User: The target is the tail assembly chaperone of Pseudomonas putida.

Target sequence: MRYFKEPETGQIFAYEDETEDSVILPQLVLLTQAEVDDLLSKKHRDEQMGREAVWVAAEMAVVADQLLMHEDGDDMAVTTPEAWKDYRKALRRWVEGAEFFPNQEHRPVRPV

Starting nanobody, numbered sequentially along the chain: QVQLQESGGGLVQAGESLRLSCAASGGTFSRYSMGWFRQAPGKEREFVASIDNDGLFIYAMDFVKGRFTISRDNSKNTLYLQMNSLKPEDTAVYYCAAALSSDMATTEEEFDYWGQGTQVTVSS

Structure prediction before any mutation:
Amino acid sequence: MRYFKEPETGQIFAYEDETEDSVILPQLVLLTQAEVDDLLSKKHRDEQMGREAVWVAAEMAVVADQLLMHEDGDDMAVTTPEAWKDYRKALRRWVEGAEFFPNQEHRPVRPV
Amino acid sequence: QVQLQESGGGLVQAGESLRLSCAASGGTFSRYSMGWFRQAPGKEREFVASIDNDGLFIYAMDFVKGRFTISRDNSKNTLYLQMNSLKPEDTAVYYCAAALSSDMATTEEEFDYWGQGTQVTVSS
């Protein structure tokens, strides 16, 4: 498989090694294996960071709902307000630069 | 689980252009790599083109290279196939497909979800 970059869009076109060069559009720029590997590594890292941000946003909604239940004296509330507030602080710090971020095994854990 | 619905097929004259759309629902569209397949009467279904989940990587068959452009708009949960300079041999039912992997898929076995297809007929 050979990979070429379209310089205006940044899109990467893949061709079988057997593909005739005359079929490949002349404006496309051949990439080295190192360049392809770098692009894939950046893509995987960006996907991991995006997935964690979506997860944090969903957990923030859970925290907000639990804290409101505690304020209302609702018996559906679990644990304590303090435990949920500590969890929310941990969620805010779960960003690029945090230790082990974005490894899912090291996500902040809901209070029990 | 994603549900796929193709549209934009029809009858056109040779040399004309047509744009197919594939609307996705019931899942997170941006997690799937997407592809187009086609099946002419009496033939096996054949791969046309695929695009990875964020639209960065594209693979298209040599026989349609330069005439067909695959693209996606993740904000609209939609996959596109722009078909230019259509020929009678492009007459087929065109299928949209989604793969659970974010990697660019190229074989029918890699695709997990399929649309019902849209007919494209190119008259001479």

Reply: Every structure and outcome here is a computed prediction, not a measurement.

User: What does p.Gly55Arg do in the nanobody's CDR2 loop?

Reply: The mutant is far inferior by the score to the starting design, our reference. Gly55 makes a backbone hydrogen bond to the target's Gln11, whereas the arginine mutant cannot be placed reliably on the target. Glycine may allow a close approach or a backbone bend that arginine cannot.

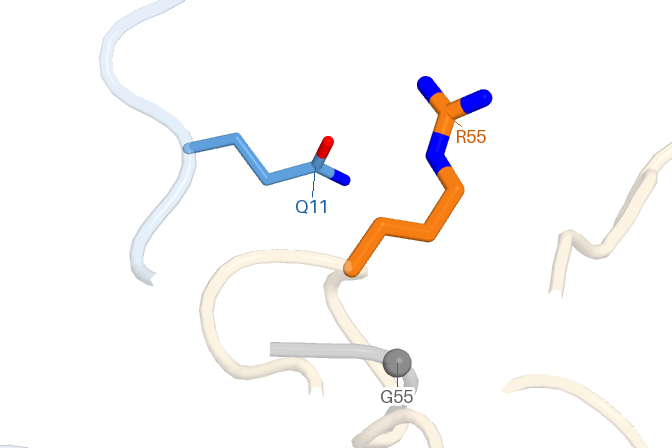
The p.Gly55Arg edit near Gln11, with the old side chain gray, the new one orange and target residues blue. Dashes in these pictures mark polar contacts in a single prediction; the description keeps to bonds found in a majority of the models.

User: What about p.Asp54Pro with p.Gly55Ser, both in CDR2?

Reply: This pair is also far inferior by the score. In the reference, Asp54 forms a salt bridge with the target's Lys43, though it lies near the like-charged Glu47. The mutant has no dependable binding geometry. Both edits restrict the backbone and could distort the loop, but their effects cannot be separated.

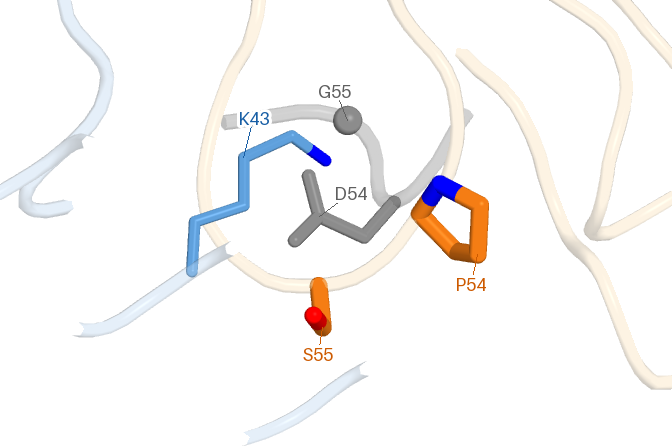
The p.Asp54Pro and p.Gly55Ser edits near target Lys43, with the mutant laid onto the earlier design's pose.

User: And p.Asp112Gly, in CDR3?

Reply: By the score it is far superior, and it becomes the reference. Neither residue at 112 keeps a steady contact with the target. Elsewhere, the binder's Met104 gains packing against target Ala14, while binder Asp54 loses its salt bridge and Lys65 leaves target Tyr15. Glycine may let CDR3 settle differently, but the contacts do not explain so large a gain.

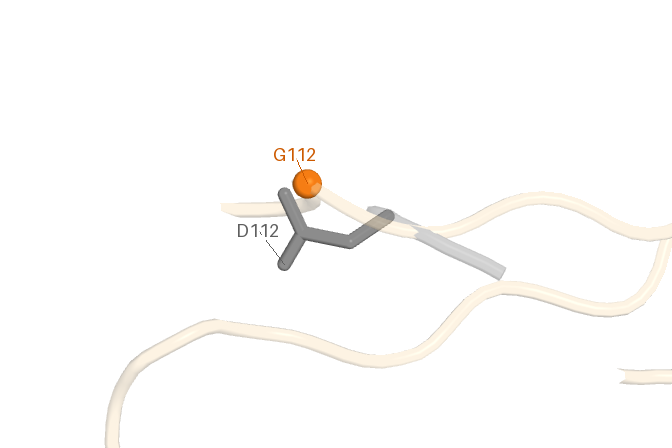
The p.Asp112Gly edit, with no target residue close enough to be drawn.

User: How does p.Asn53Ser fare in CDR2?

Reply: It is inferior to the new reference by the score. Serine hydrogen-bonds to the target's Lys43 and Glu47 just as asparagine does, but the binder's Asp103 loses its hydrogen bond to target His44. The shorter side chain may shift the loops against this helix, though that is only an inference.

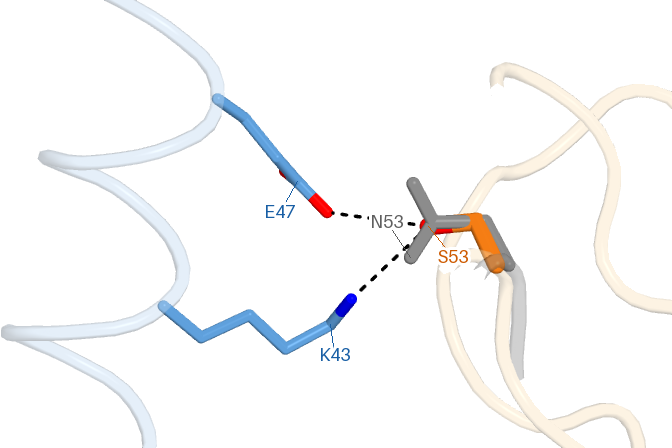
The p.Asn53Ser edit beside target Lys43 and Glu47.

User: Suppose p.Leu56Arg in CDR2 comes with p.Ser102Arg in CDR3?

Reply: The score marks that mutant as far inferior. Arg56 keeps the backbone pairing with target Ile12 but loses leucine's packing on it. Arg102 merely rests against target Glu47, giving up serine's hydrogen bonds to that residue and Lys43. Despite new packing by binder Phe57 and Lys65, other contacts with the helix weaken. Long charged side chains may fit poorly at either site.

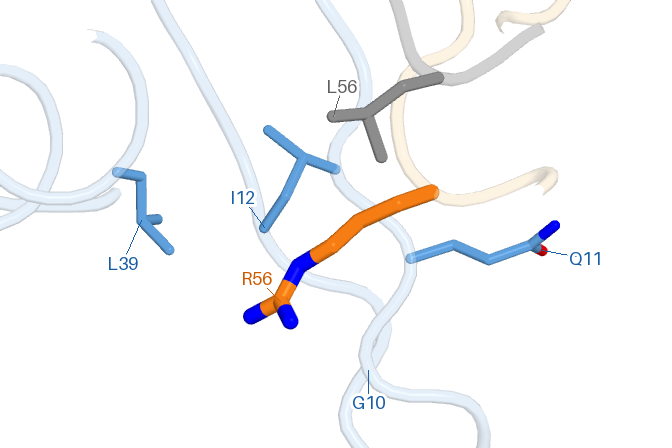
The p.Leu56Arg edit among target Gly10, Gln11, Ile12 and Leu39.

User: What happens with p.Arg31Asp in CDR1 plus p.Leu56Ile?

Reply: The result is superior by the score, so both edits join p.Asp112Gly in the reference. Position 31 has no steady target contact before or after. Ile56 pairs and packs with target Ile12 as leucine does, while binder Asp52 stops packing on target Lys43. Isoleucine's branched side chain generally suits strands, but the contacts explain little and neither edit can take the credit alone.

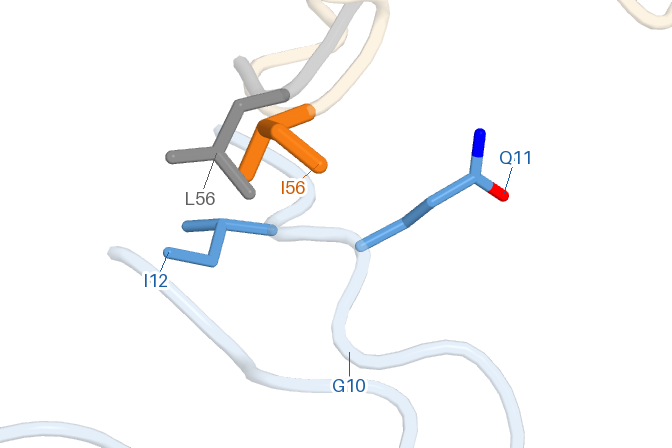
The p.Leu56Ile edit beside target Gly10, Gln11 and Ile12.

User: How about p.Asn53Tyr and p.Phe57Tyr together in CDR2?

Reply: They give a mutant far inferior by the score, with no trustworthy placement. In the reference, Phe57 lies against the target's Tyr3, Ile12 and Leu40, a largely hydrophobic patch. An added hydroxyl could be costly to bury there, and a large ring at 53 could disrupt asparagine's hydrogen bonds to the helix.

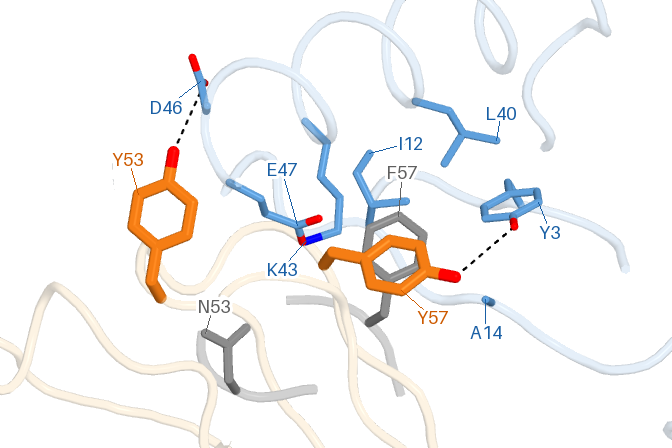
The p.Asn53Tyr and p.Phe57Tyr edits with target residues including Tyr3, Ile12, Leu40, Lys43 and Glu47.

User: What does p.Met104Arg do in CDR3?

Reply: It comes out far inferior by the score. Methionine's packing on target Ala14 gives way to a hydrogen bond with target Tyr3. Some contacts appear, including binder Asp54's salt bridge, but binder Tyr59 loses its packing on target Met1 and its hydrogen bond to Glu16. This spot seems to prefer a nonpolar side chain.

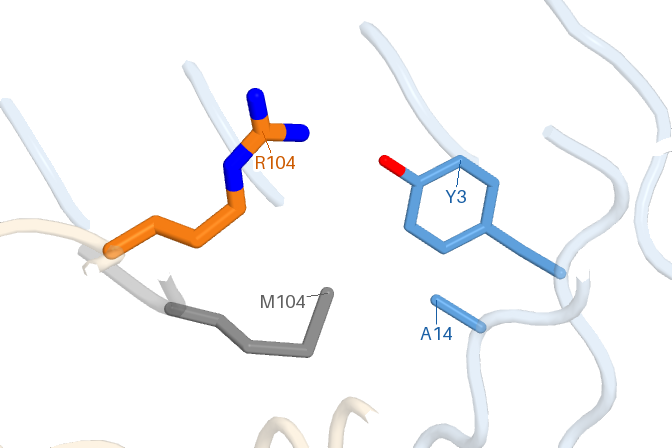
The p.Met104Arg edit near target Tyr3 and Ala14.

User: And trimming position 56 with p.Ile56Ala?

Reply: Alanine is inferior by the score. The backbone pairing with target Ile12 survives, but the side-chain packing goes, probably because a methyl group is too short. Binder Ser102 and Asp103 also lose their bonds to target Lys43. Backbone pairing alone appears insufficient here.

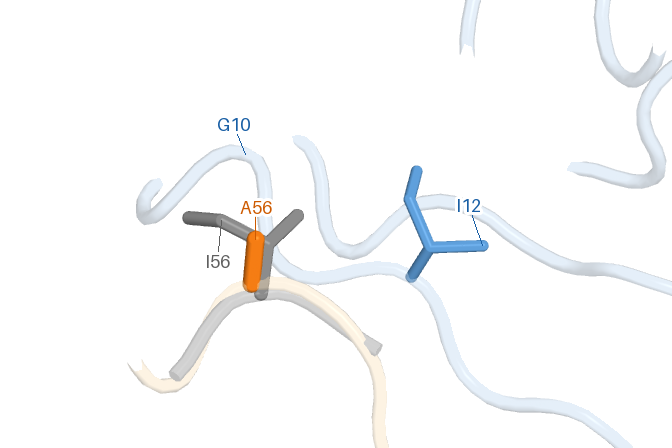
The p.Ile56Ala edit near target Gly10 and Ile12.

User: What if p.Gly55Arg is combined with p.Tyr59Val in CDR2?

Reply: The combination is far inferior by the score, and its position on the target is unresolved. In the reference, Tyr59 packs against the target's Met1, Ala14 and Glu16, and hydrogen-bonds to the last. Arg55 by itself unsettles the starting design, so this mutant says little about valine.

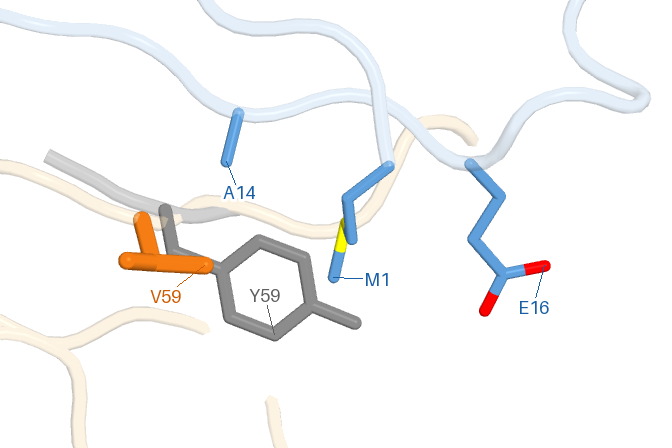
The p.Tyr59Val edit near target Met1, Ala14 and Glu16.

User: How does p.Ser102Tyr compare?

Reply: By the score, it is inferior to the reference. Tyrosine keeps the backbone hydrogen bond to target Lys43, but packs on Glu47 instead of hydrogen-bonding to it. Binder Asp52 and Asp54 gain contacts with Lys43, while Asp103 loses its hold on both Lys43 and His44. As with arginine here, bulk may displace the neighboring aspartate.

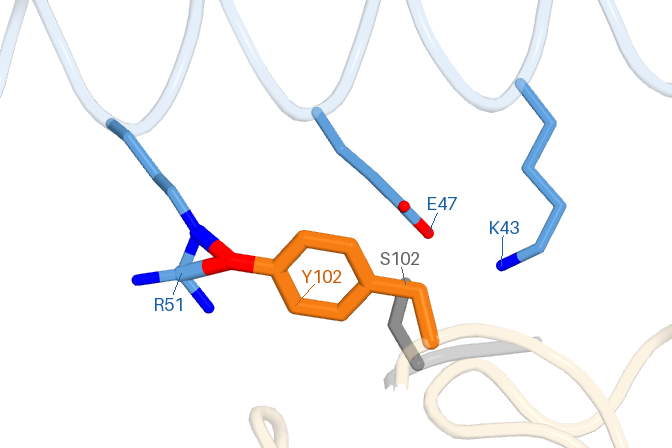
The p.Ser102Tyr edit beside target Lys43, Glu47 and Arg51.

User: What about p.Asn53Ser together with p.Ile56Leu?

Reply: The mutant is about level by the score, and the reference stays. Ser53 bonds to target Lys43 but not Glu47, and Leu56 keeps isoleucine's contacts with target Ile12. Binder Asp62 gains packing on target Thr19, while Asp103 nears the like-charged Glu47. The contacts leave it unclear why serine is tolerated here but costly as a lone edit to the earlier reference.

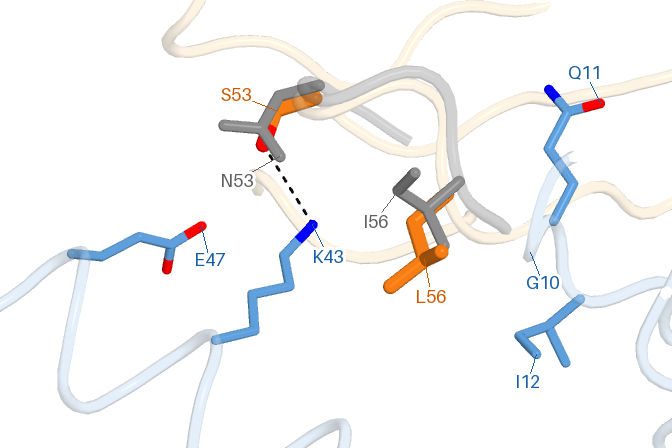
The p.Asn53Ser and p.Ile56Leu edits with target Gly10, Gln11, Ile12, Lys43 and Glu47.

User: And p.Tyr59Val on its own?

Reply: That edit is inferior by the score. Valine still touches target Ala14 but loses Met1 and Glu16, presumably for want of tyrosine's reach and hydroxyl. Binder Asp62 gains packing on target Thr19, but Ile56 and Met104 lose their packing, and Ser102 its bond to target Lys43.

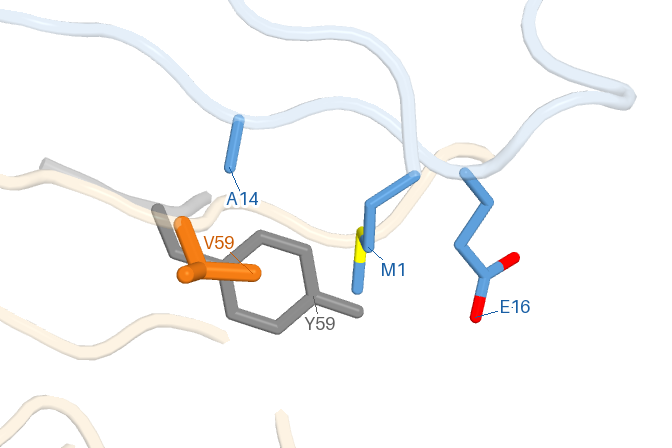
The p.Tyr59Val edit beside target Met1, Ala14 and Glu16.

User: What comes of p.Asn53Arg with p.Phe57Pro?

Reply: A far inferior mutant by the score, with no convincing arrangement of the complex. Proline removes the ring that covers the target's hydrophobic patch and may bend the binder's strand. Arginine puts positive charge where asparagine bonds to target Lys43. Either could be responsible.

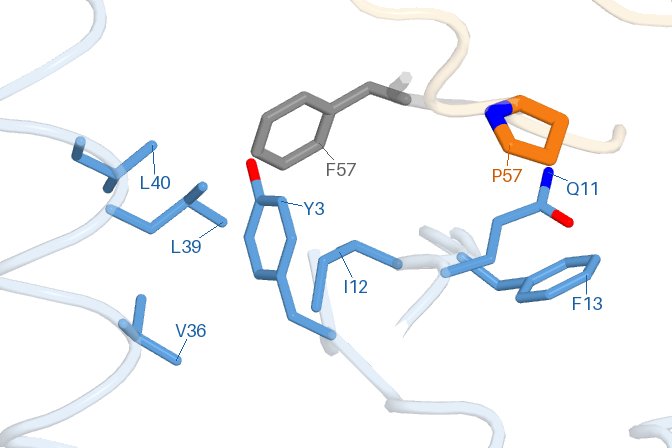
The p.Phe57Pro edit with target residues including Tyr3, Ile12, Val36, Leu39 and Leu40.

User: How do p.Gly55Thr and p.Tyr59Phe fare together?

Reply: The score rates them far inferior, and the model finds no reliable fit. Phenylalanine lacks the hydroxyl available for bonding to target Glu16, and threonine adds a branch where glycine meets target Gln11. Every mutant replacing Gly55 behaves this way, which casts suspicion on threonine without clearing phenylalanine.

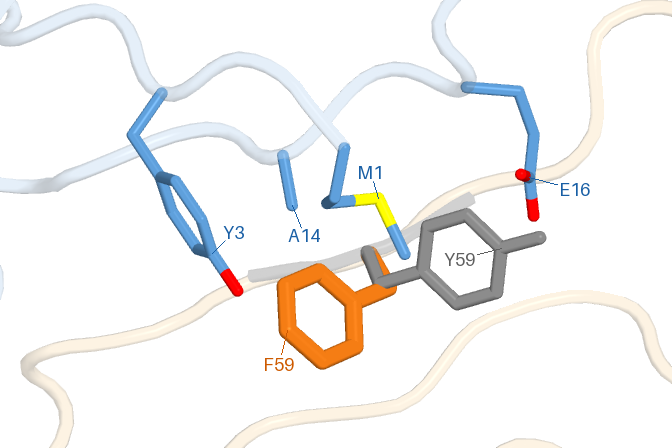
The p.Tyr59Phe edit near target Met1, Tyr3, Ala14 and Glu16, with the mutant laid onto the earlier design's pose.

User: What is the effect of p.Asp52Leu in CDR2?

Reply: Leucine proves inferior by the score. It packs on target Lys43 but cannot form aspartate's salt bridge. Binder Asp54 also gains packing there, yet Ser102 loses its hydrogen bonds and Asp103 its salt bridge. The negative charge plausibly holds the lysine where CDR3 can reach it too.

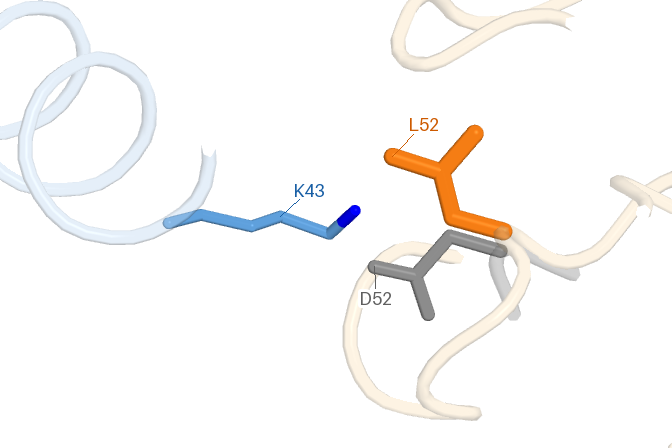
The p.Asp52Leu edit beside target Lys43.

User: And p.Asp52Gly with p.Phe57Arg?

Reply: Far inferior by the score, and the mutant's docking is too uncertain to read contacts from. Glycine removes the charge that pairs with target Lys43, while arginine brings a charge to the patch around target Ile12 and Leu40. Both look unfavorable, but their shares are unknown.

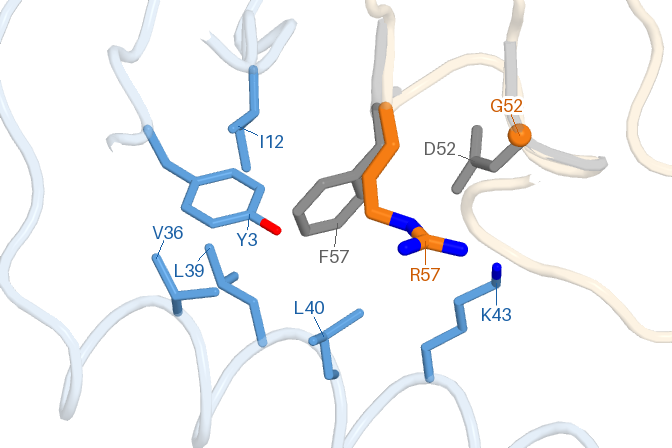
The p.Asp52Gly and p.Phe57Arg edits near target Tyr3, Ile12, Leu40 and Lys43, with the mutant laid onto the earlier design's pose.

User: What about p.Ile56Leu with p.Thr106Asn in CDR3?

Reply: This mutant is inferior by the score. Leu56 preserves the contacts with target Ile12. Thr106 only grazes target Met1, and asparagine makes no steady contact. Binder Asp52 gains packing on target Lys43, while Met104 loses target Ala14. That loss may matter, but it cannot be assigned to either edit.

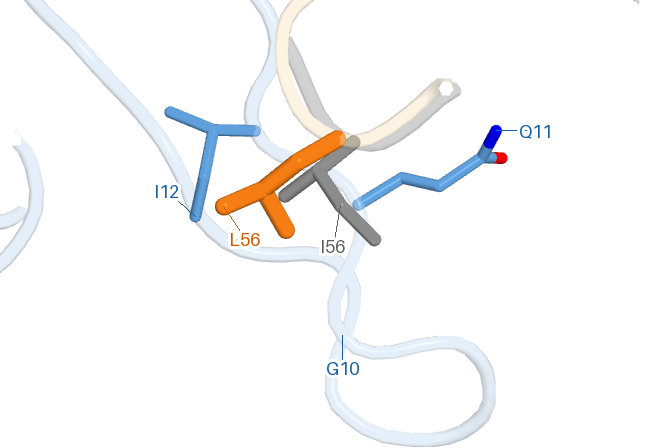
The p.Ile56Leu edit beside target Gly10, Gln11 and Ile12.

User: How does p.Asn53Thr with p.Phe57Ile turn out?

Reply: It is far inferior by the score and cannot be positioned with confidence. Isoleucine is hydrophobic but may not span target Tyr3, Ile12 and Leu40 as the flat ring does. Threonine may also reach the helix less well than asparagine, so the cause remains open.

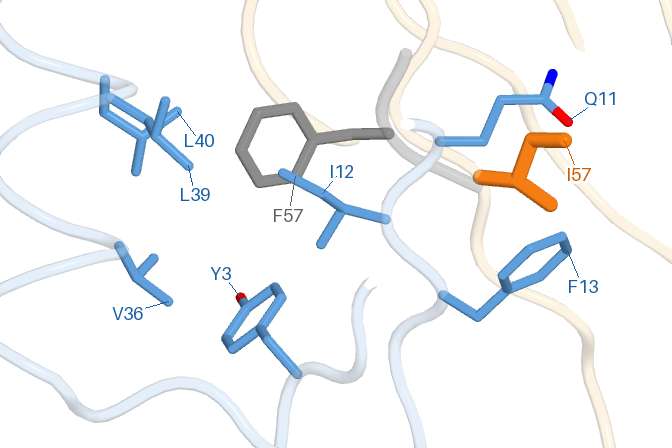
The p.Phe57Ile edit near target residues including Tyr3, Ile12 and Leu40, with the mutant laid onto the earlier design's pose.

User: Which design is best overall, and what does this target want?

Reply: The best carries p.Arg31Asp, p.Leu56Ile and p.Asp112Gly. It is far superior to the start by the score, and its predicted interface is moderately confident.

Final sequence: QVQLQESGGGLVQAGESLRLSCAASGGTFSDYSMGWFRQAPGKEREFVASIDNDGIFIYAMDFVKGRFTISRDNSKNTLYLQMNSLKPEDTAVYYCAAALSSDMATTEEEFGYWGQGTQVTVSS

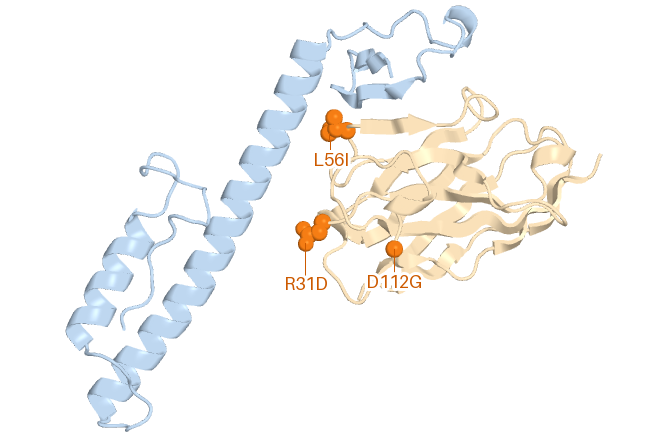
The whole final complex, with the target pale blue, the binder pale orange and side chains that differ from the start as orange spheres.

The predictions favor a CDR2 that pairs with the target's strand, through the backbones of binder Ile56 and Ile58, at target Ile12 and Ala14. Around that pairing they favor glycine at binder position 55, a sizeable aliphatic side chain at 56, tyrosine at 59 to reach target Met1 and Glu16, and methionine at 104 against target Ala14. Phe57 on the hydrophobic patch also looks important, although it is never changed alone.

At the target's helix, they favor compact polar or acidic partners for Lys43, His44 and Glu47: binder Asp52, Asn53, Ser102 and Asp103. Away from the interface, they favor glycine at 112. They disfavor replacing Gly55, shrinking 56 or 59, removing the charge at 52, adding bulk at 102 and putting arginine at 104.